# Swapping residues in a minibinder against a katanin MIT domain protein

The target was the katanin p60 ATPase-containing subunit A1 MIT domain-containing protein from Obtectomera.

Target sequence: MYAAGMTIMAVSVGEICENTKLAREMALMGNYESALVYYEGTVQMIHRLLITIADPTRKSKWQLVQKQMAREYEQLKATVATLQMFQHEGEKAITPLTSGKRHKNCCYSYIL

Starting binder sequence: GQAEIDRLRDEAERLLRETKEAIAAGKKSKDELIAMGHEALNAQKRWHFALKRAGREDEAQRVLEMIIETAKLIVEVMLSN

Computed backbone of the complex, before any changes:
């Protein structure tokens, strides 16, 4: 059991920033499955943070962030949904979203 | 038949070309560019499956590679500043 005031907001903000960075990095590297996990987690964390914010100006700013992240998440889901239609095309070359590859490969190397 | 596959190819190639041109022109919003990218992607999907139904597996595989590249293009637009 944590001290209730230990910085729930500080931990949540730091986690939101880290997960946002990771989600975007994974998406650019073609690791869409991991990107979606980080996006989903980020959107949920922003939702929880918003419940705790009373100041209207701060709340409005975080609502814009939530809208942006939710939009990115939905856009990525739509793209991934199309790719998943090809997931069983004889080999795993088109399913980077379900298997580990060179995730740090920023050269747009194709998913095998 | 072959006429249908040719129409699907021509449509997919046109939509992708228009998407790339719109990205380079820089005059459309991010959402508009992403929508254009998805239209191109869906046209490529129709072309791919038409080739698959015709038993033209090698050609369908080449279209799948184009689909992967179009998906990457959409993500790049999504995350661009």
């Amino acid at each position: 059991m944590y001290a209730a005031g230990m910085t729930i907001m500080a931990v949540s903000v730091g986690e939101i920033c880290e997960n946002t960075k990771l989600a975007r990095e994974m998406a650019l590297m073609g690791n869409y499955e991991s990107a979606l996990v980080y996006y989903e987690g980020t959107v949920q964390m922003i939702h929880r943070l918003l419940i705790t914010i009373a100041d209207p100006t701060r709340k409005s700013k975080w609502q814009l962030v939530q809208k942006q992240m939710a939009r990115e998440y939905e856009q990525l889901k739509a793209t991934v949904a199309t790719l998943q239609m090809f997931q069983h095309e004889g080999e795993k070359a088109i399913t980077p979203l379900t298997s580990g590859k060179r995730h740090k490969n920023c050269c747009y190397s194709y998913i095998l | 038949g072959q006429a249908e596959i040719d129409r699907l190819r021509d449509e997919a190639e046109r939509l992708l070309r228009e998407t790339k041109e719109a990205i380079a022109a820089g005059k459309k919003s991010k959402d508009e560019l992403i929508a254009m990218g998805h239209e191109a992607l869906n046209a490529q999907k129709r072309w791919h499956f038409a080739l698959k139904r015709a038993g033209r597996e090698d050609e369908a595989q080449r279209v799948l590679e184009m689909i992967i590249e179009t998906a990457k293009l959409i993500v790049e637009v999504m995350l661009s500043n």

All structures and binding outcomes here were computed, and none was measured in an experiment.

## Step 1: L to I at position 41, K to Y at 52, A to L at 71, V to A at 75

This variant's predicted binding fell far short of the parent sequence, here the starting binder. In the parent, binder L41 lay against target T82, K52 formed a salt bridge with target E89, A71 met target L83, and V75 covered target A27 and Y32. The variant could not be placed reliably, leaving the responsible swap unclear.

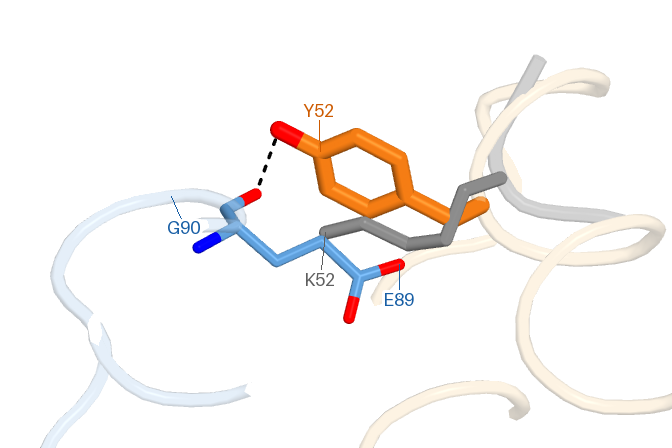
K to Y at position 52 near target E89 and G90, with the old side chain gray, the new one orange and target residues blue. Only one of the repeated predictions is pictured each time, with dashes for its possible hydrogen bonds; the text follows the consensus of the predictions, so the two can differ.

## Step 2: L to F at position 41, F to H at 49

If tested, this pair would be expected to come out behind the parent sequence. On the binder's second helix, F41 reached beyond target T82 to T79 and L83, but H49 gave up phenylalanine's contacts with target M85 and F86. That lost hydrophobic cover may have outweighed the gain.

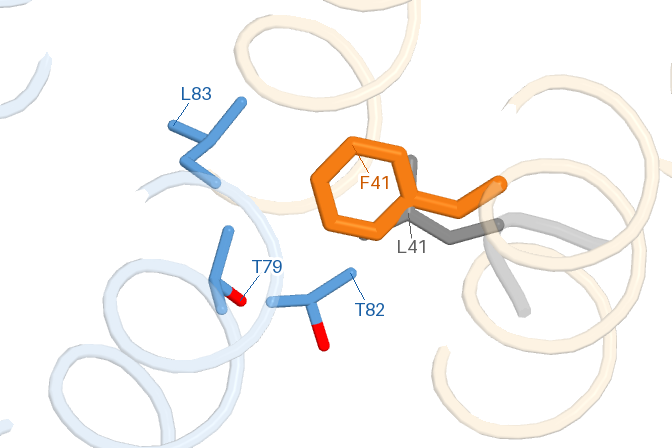
L to F at position 41, with target T79, T82 and L83.

## Step 3: F to Y at position 49, K to E at 52, K to R at 72, E to D at 76

Consider these swaps, which weakened predicted binding. Binder Y49 kept the contacts with target M85 and F86, while R72 and D76 only grazed the target. Binder E52, however, replaced a salt bridge to target E89 with neighboring negative charges, a plausible source of repulsion. Binder H38 also lost its packing against target A78 and T79.

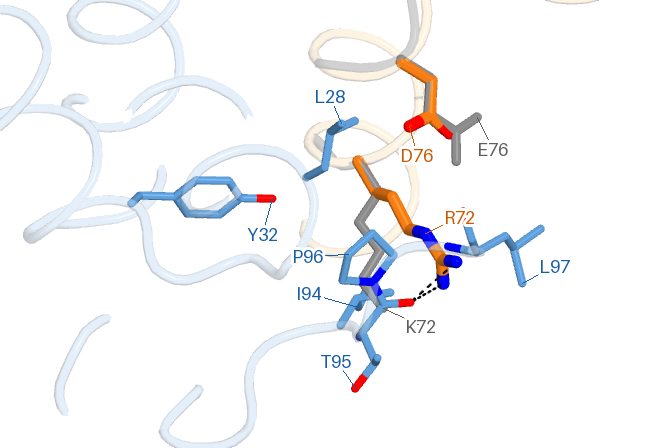
K to R at position 72 and E to D at 76 near target L28, Y32 and P96, with the old binder overlaid on the new pose.

## Step 4: L to F at position 41, F to H at 49, I to A at 67

This variant far outperformed the parent sequence in predicted binding and became the new parent. Binder F41 spread across target T79, T82, L83 and F86, while H49 hydrogen-bonded to the backbone of target M85 and touched target E89. On the binder's third helix, A67 still met target F86.

Only the swap at 67 separated this design from step 2, so alanine made the difference in this background. Its small methyl group may have let target F86 and the surrounding side chains settle more comfortably.

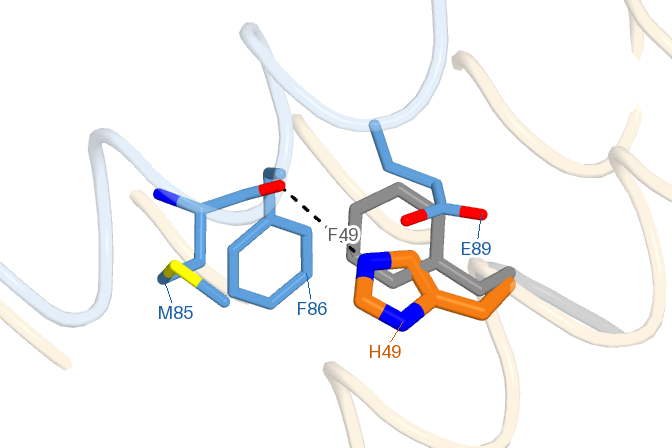
F to H at position 49 near target M85, F86 and E89, with the old binder overlaid on the new pose.

## Step 5: K to D at position 20, H to D at 38, N to K at 42, K to R at 45

In a test, this variant would be expected to finish ahead of the parent sequence, and all four swaps were carried forward. Binder D38 traded histidine's contacts with target A78 and T79 for a hydrogen bond to target Q75, whose amide can donate to a carboxylate. Binder I34 also settled against that glutamine. Binder R45 kept lysine's contacts with target M85 and F86, while D20 and K42 had no lasting partner on the target. The contacts around Q75 offered a likely explanation, though no swap was isolated.

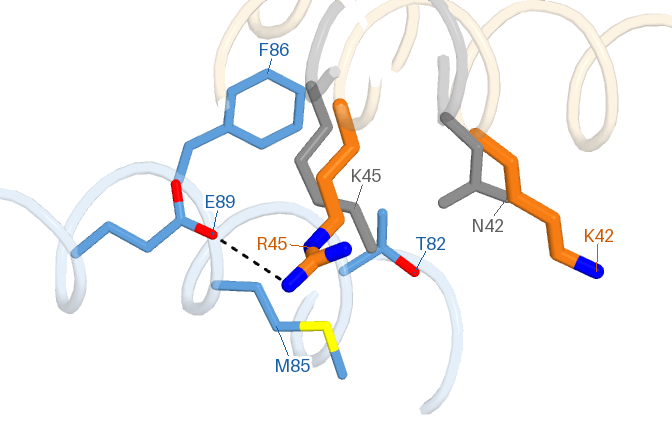
K to R at position 45 and N to K at 42, with target T82, M85, F86 and E89.

## Step 6: D to E at position 31, L to R at 64, I to A at 68, K to P at 72

Take this set, which worsened modelled binding. Binder E31 lost aspartate's salt bridge to target R71 despite keeping the charge, and R64 brought a charged group alongside target F86 and E89. Binder positions 68 and 72 stayed peripheral, but proline lacks a backbone hydrogen-bond donor and may have strained the third helix.

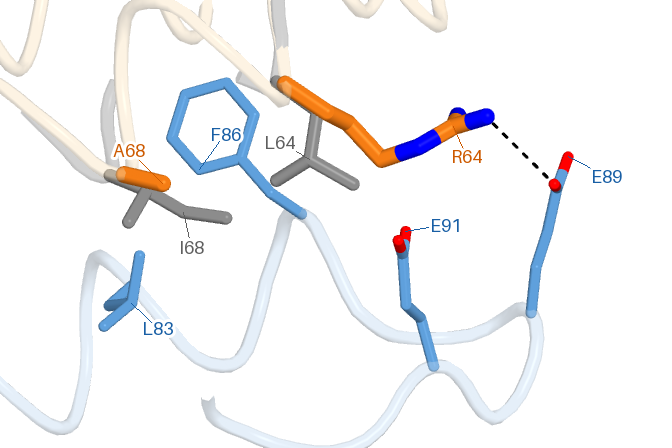
L to R at position 64 and I to A at 68 near target L83, F86 and E89, with the old binder overlaid on the new pose.

## Step 7: W to Y at position 47, H to Y at 48

The variant's predicted binding roughly paralleled that of the parent sequence, which was retained. Binder position 47 stayed clear of the target, and Y48 leaned on target F86 as histidine had. Either ring seemed adequate there.

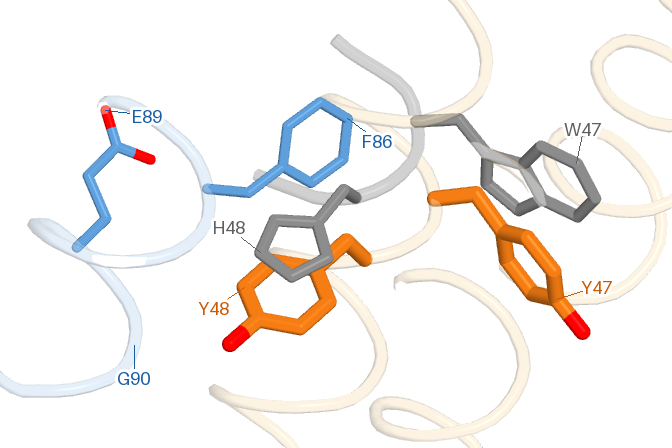
H to Y at position 48 and W to Y at 47, with target F86, E89 and G90.

## Step 8: A to W at position 67, V to E at 75, L to D at 79

If tested, these swaps would be expected to land far behind the parent sequence. No dependable binding arrangement emerged. Tryptophan probably crowded target F86, where binder A67 had fitted. Binder V75 and L79 had together covered target A27 and L28, a nonpolar patch ill suited to acids, and D79 may also have repelled target E72.

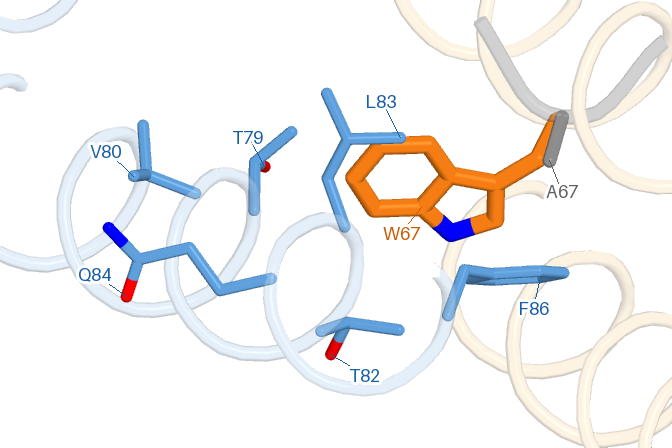
A to W at position 67, overlaid on the earlier pose near target T82, L83 and F86.

## Step 9: D to S at position 38, I to F at 74

Consider this pair, which sharply reduced predicted binding. Binder S38 lost the hydrogen bond to target Q75, and binder I34 lost its contact there too. Binder I74 had brushed target Q75 and T79, whereas F74 brushed only T79. The shared retreat from Q75 suggested that this glutamine was an important anchor.

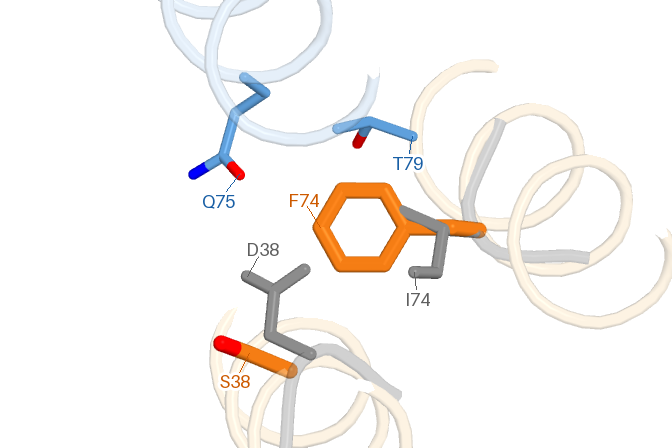
I to F at position 74 and D to S at 38, with target Q75 and T79.

## Step 10: D to Y at position 38, H to Y at 49, A to Y at 71

The triple tyrosine variant greatly underperformed the parent sequence in computed binding, and its placement was uncertain. In the parent, binder D38 and H49 hydrogen-bonded to target Q75 and E89, respectively, while binder A71 sat lightly among target Y32, T79 and L83. Bulky rings may have disrupted those bonds and overfilled the space around 71.

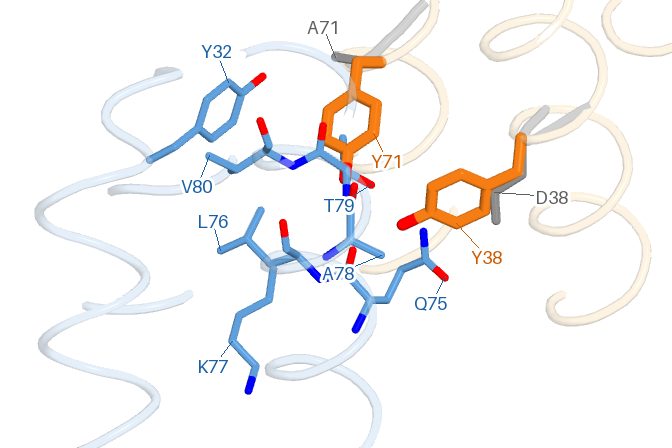
A to Y at position 71 and D to Y at 38, overlaid on the earlier pose near target Y32, Q75 and T79.

## Step 11: Q to L at position 44, K to H at 52, I to S at 68, V to Y at 75

Put to a test, this variant would be expected to trail the parent sequence badly. It found no convincing position on the target. Binder Q44, K52 and I68 had bordered target F86, E89 and L83, respectively, and binder V75 had nestled against target A27 and L28. Tyrosine may have been too large for that last site, though the other swaps could have contributed.

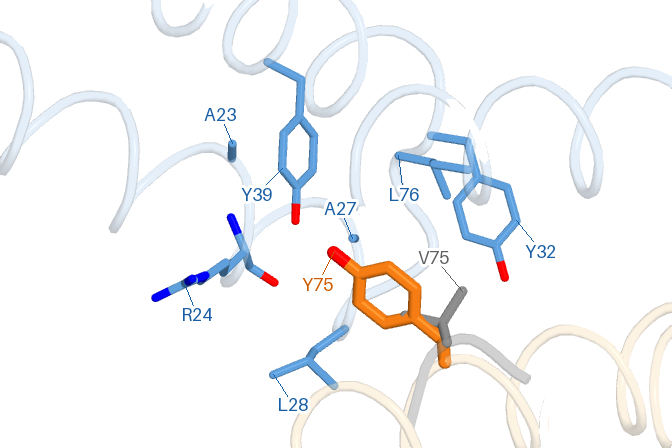
V to Y at position 75, overlaid on the earlier pose near target A27, L28 and Y32.

## Step 12: D to S at position 38, R to E at 45, A to V at 71, I to T at 74

Take these swaps, which made predicted binding much worse. Binder V71 pressed more closely against target Y32, T79 and L83 than alanine had. However, binder S38, T74 and I34 all lost touch with target Q75, and E45 kept target F86 but released M85. As in step 9, serine at 38 accompanied a large decline, and extra contacts elsewhere did not compensate.

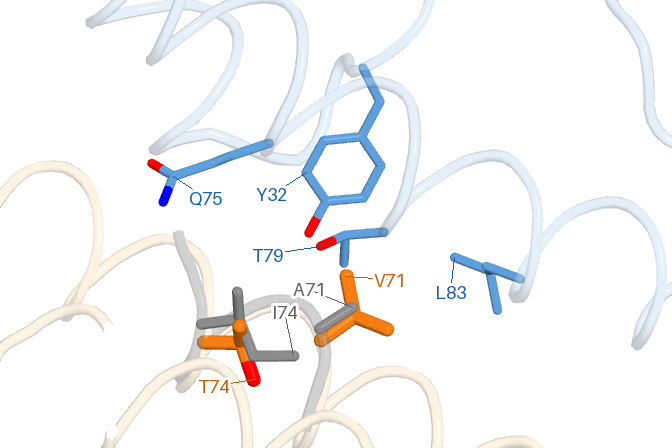
A to V at position 71 and I to T at 74, with target Y32, Q75, T79 and L83.

## Step 13: K to I at position 52, M to V at 78

This variant's modelled binding fell below that of the parent sequence. Binder I52 met target G90 and A93 instead of E89, removing a positive charge from beside that acid. Binder V78 retained methionine's partners, target E72 and Q75, although a shorter, branched side chain may have fitted them less well.

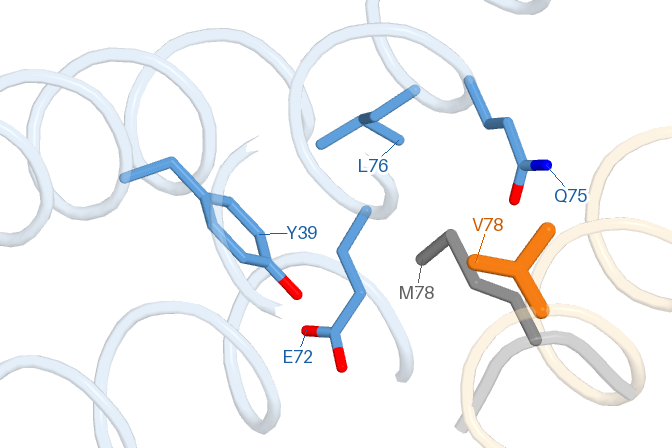
M to V at position 78, with target Y39, E72, Q75 and L76.

## Step 14: G to M at position 37, F to L at 41

If tested, this pair would be expected to come out ahead of the parent sequence, and it became the new parent. The contacts did not explain the gain: binder M37, like glycine, made no sustained contact, and the restored L41 kept target T82 while giving up T79, L83 and F86. Methionine favors helices more than glycine does and may have steadied the second helix, but neither swap was tried alone.

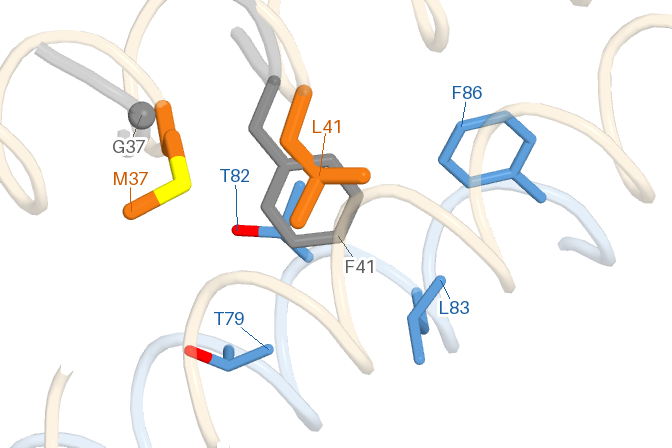
F to L at position 41 and G to M at 37, with target T79, T82, L83 and F86.

## Step 15: D to R at position 38, L to I at 41

Consider these two swaps, which lowered predicted binding. Binder R38 preserved the hydrogen bond to target Q75 and added contacts with target A78 and T79, while I41 still met target T82. Binder I74 shifted from target Q75 to T79. These changes gave no clear reason for the decline.

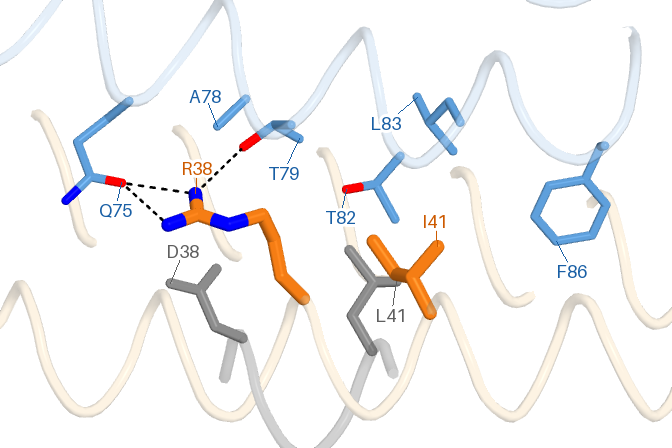
D to R at position 38 and L to I at 41, with target Q75, A78, T79 and T82.

## Step 16: I to L at position 34, A to K at 71, L to F at 79

The variant's predicted binding lagged far behind that of the parent sequence, with no trustworthy complex to inspect. Binder I34 had rested against target Q75, A71 against target L83, and L79 against target R24, L28 and E72. A long, charged lysine in alanine's small nonpolar site was one plausible cause.

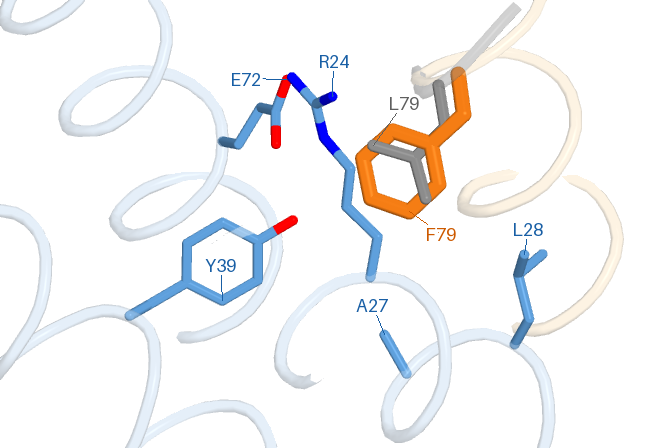
L to F at position 79, with target R24, A27, L28 and E72.

## Step 17: A to L at position 67, K to I at 72

In a test, this pair would be expected to finish far behind the parent sequence. Binder L67 still met target F86, and I72 skimmed target Y32 as lysine had. Yet the binder shifted, and its V75 lost target L28. Consistent with step 4, extra bulk at 67 may have pushed the helices out of their preferred fit.

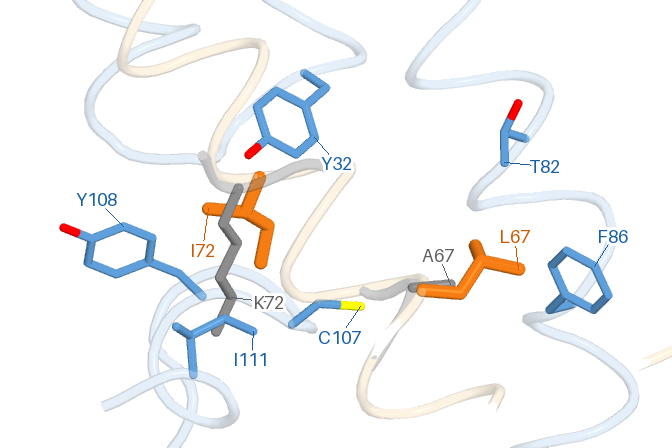
A to L at position 67 and K to I at 72 near target Y32, T82 and F86, with the old binder overlaid on the new pose.

## Step 18: D to F at position 31, A to L at 67, I to L at 68, M to Q at 78

Take this combination, which severely weakened computed binding and left the binder's placement unresolved. Binder F31 could not reproduce the salt bridge to target R71, L67 again added bulk where alanine had met target F86, and Q78 replaced the methionine lying against target E72 and Q75. Any of these could have hurt, whereas binder I68 had only grazed target L83.

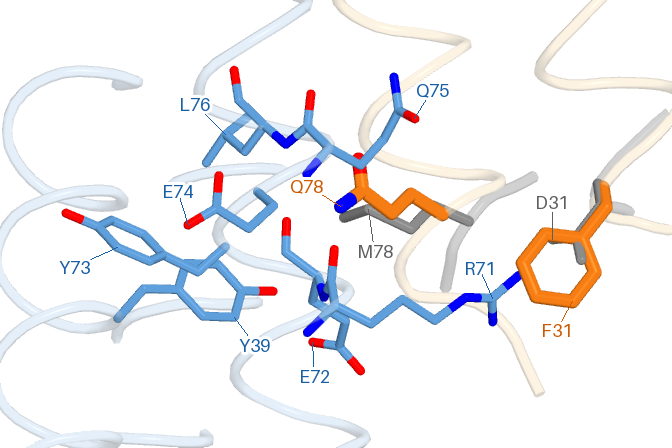
M to Q at position 78 and D to F at 31, overlaid on the earlier pose near target R71, E72 and Q75.

## Step 19: A to E at position 71, E to Q at 76

This variant greatly underperformed the parent sequence in predicted binding and could not be positioned with confidence. Binder E76 had only brushed target L28, whereas A71 sat directly against target L83. Burying a larger, charged glutamate beside that leucine seemed the likelier problem.

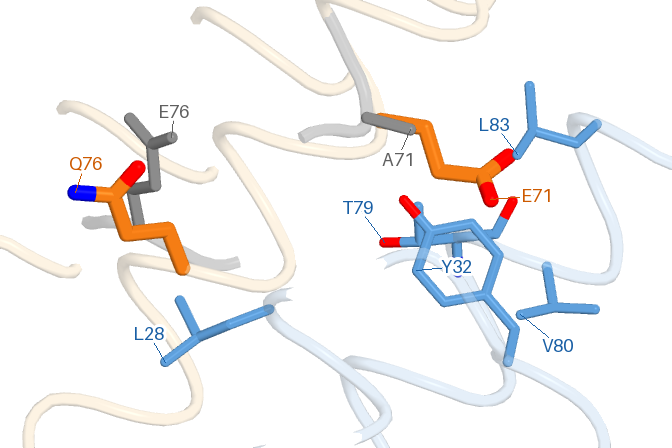
A to E at position 71 and E to Q at 76, overlaid on the earlier pose near target L28, Y32 and L83.

## The resulting design

The best design came from step 14 and was predicted to bind far better than the start. It carried K to D at position 20, G to M at 37, H to D at 38, N to K at 42, K to R at 45, F to H at 49 and I to A at 67. Position 41 had returned to leucine.

Final binder sequence: GQAEIDRLRDEAERLLRETDEAIAAGKKSKDELIAMMDEALKAQRRWHHALKRAGREDEAQRVLEMAIETAKLIVEVMLSN

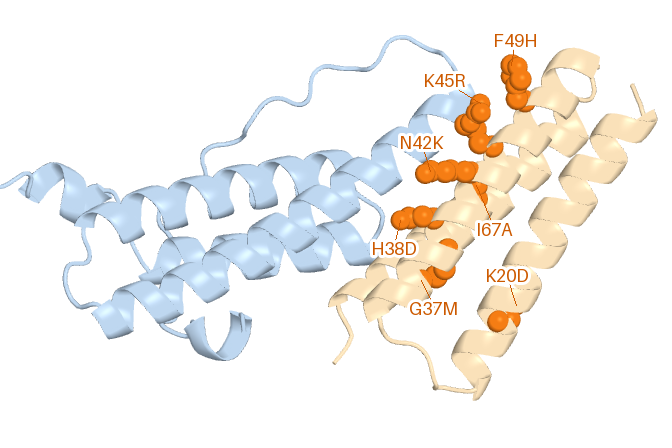
The final complex, with the target pale blue, the binder pale orange and side chains that differ from the start shown as orange spheres.

## What the predictions favored

The predictions favored a largely nonpolar face on the binder's second and third helices. Binder R45, H48, L64 and A67 surrounded target F86, with a small residue at 67 the best-supported gain and tyrosine tolerated at 48. Binder L41 met target T82, A71 met target L83, and the aliphatic V75 and L79 covered the patch around target L28.

On the polar side, they favored binder D31 for a salt bridge to target R71 and D38 for a hydrogen bond to target Q75, with hydrophobic binder I34, I74 and M78 gathered around that glutamine. Helix-friendly M37 may have helped from within the binder.

They disfavored bulk at binder position 67, anything larger than alanine at 71, replacements for D31, D38, V75, M78 or L79, and an acid at 52 facing target E89. Most of these warnings came from combined swaps, so the blame on any one position remained an inference.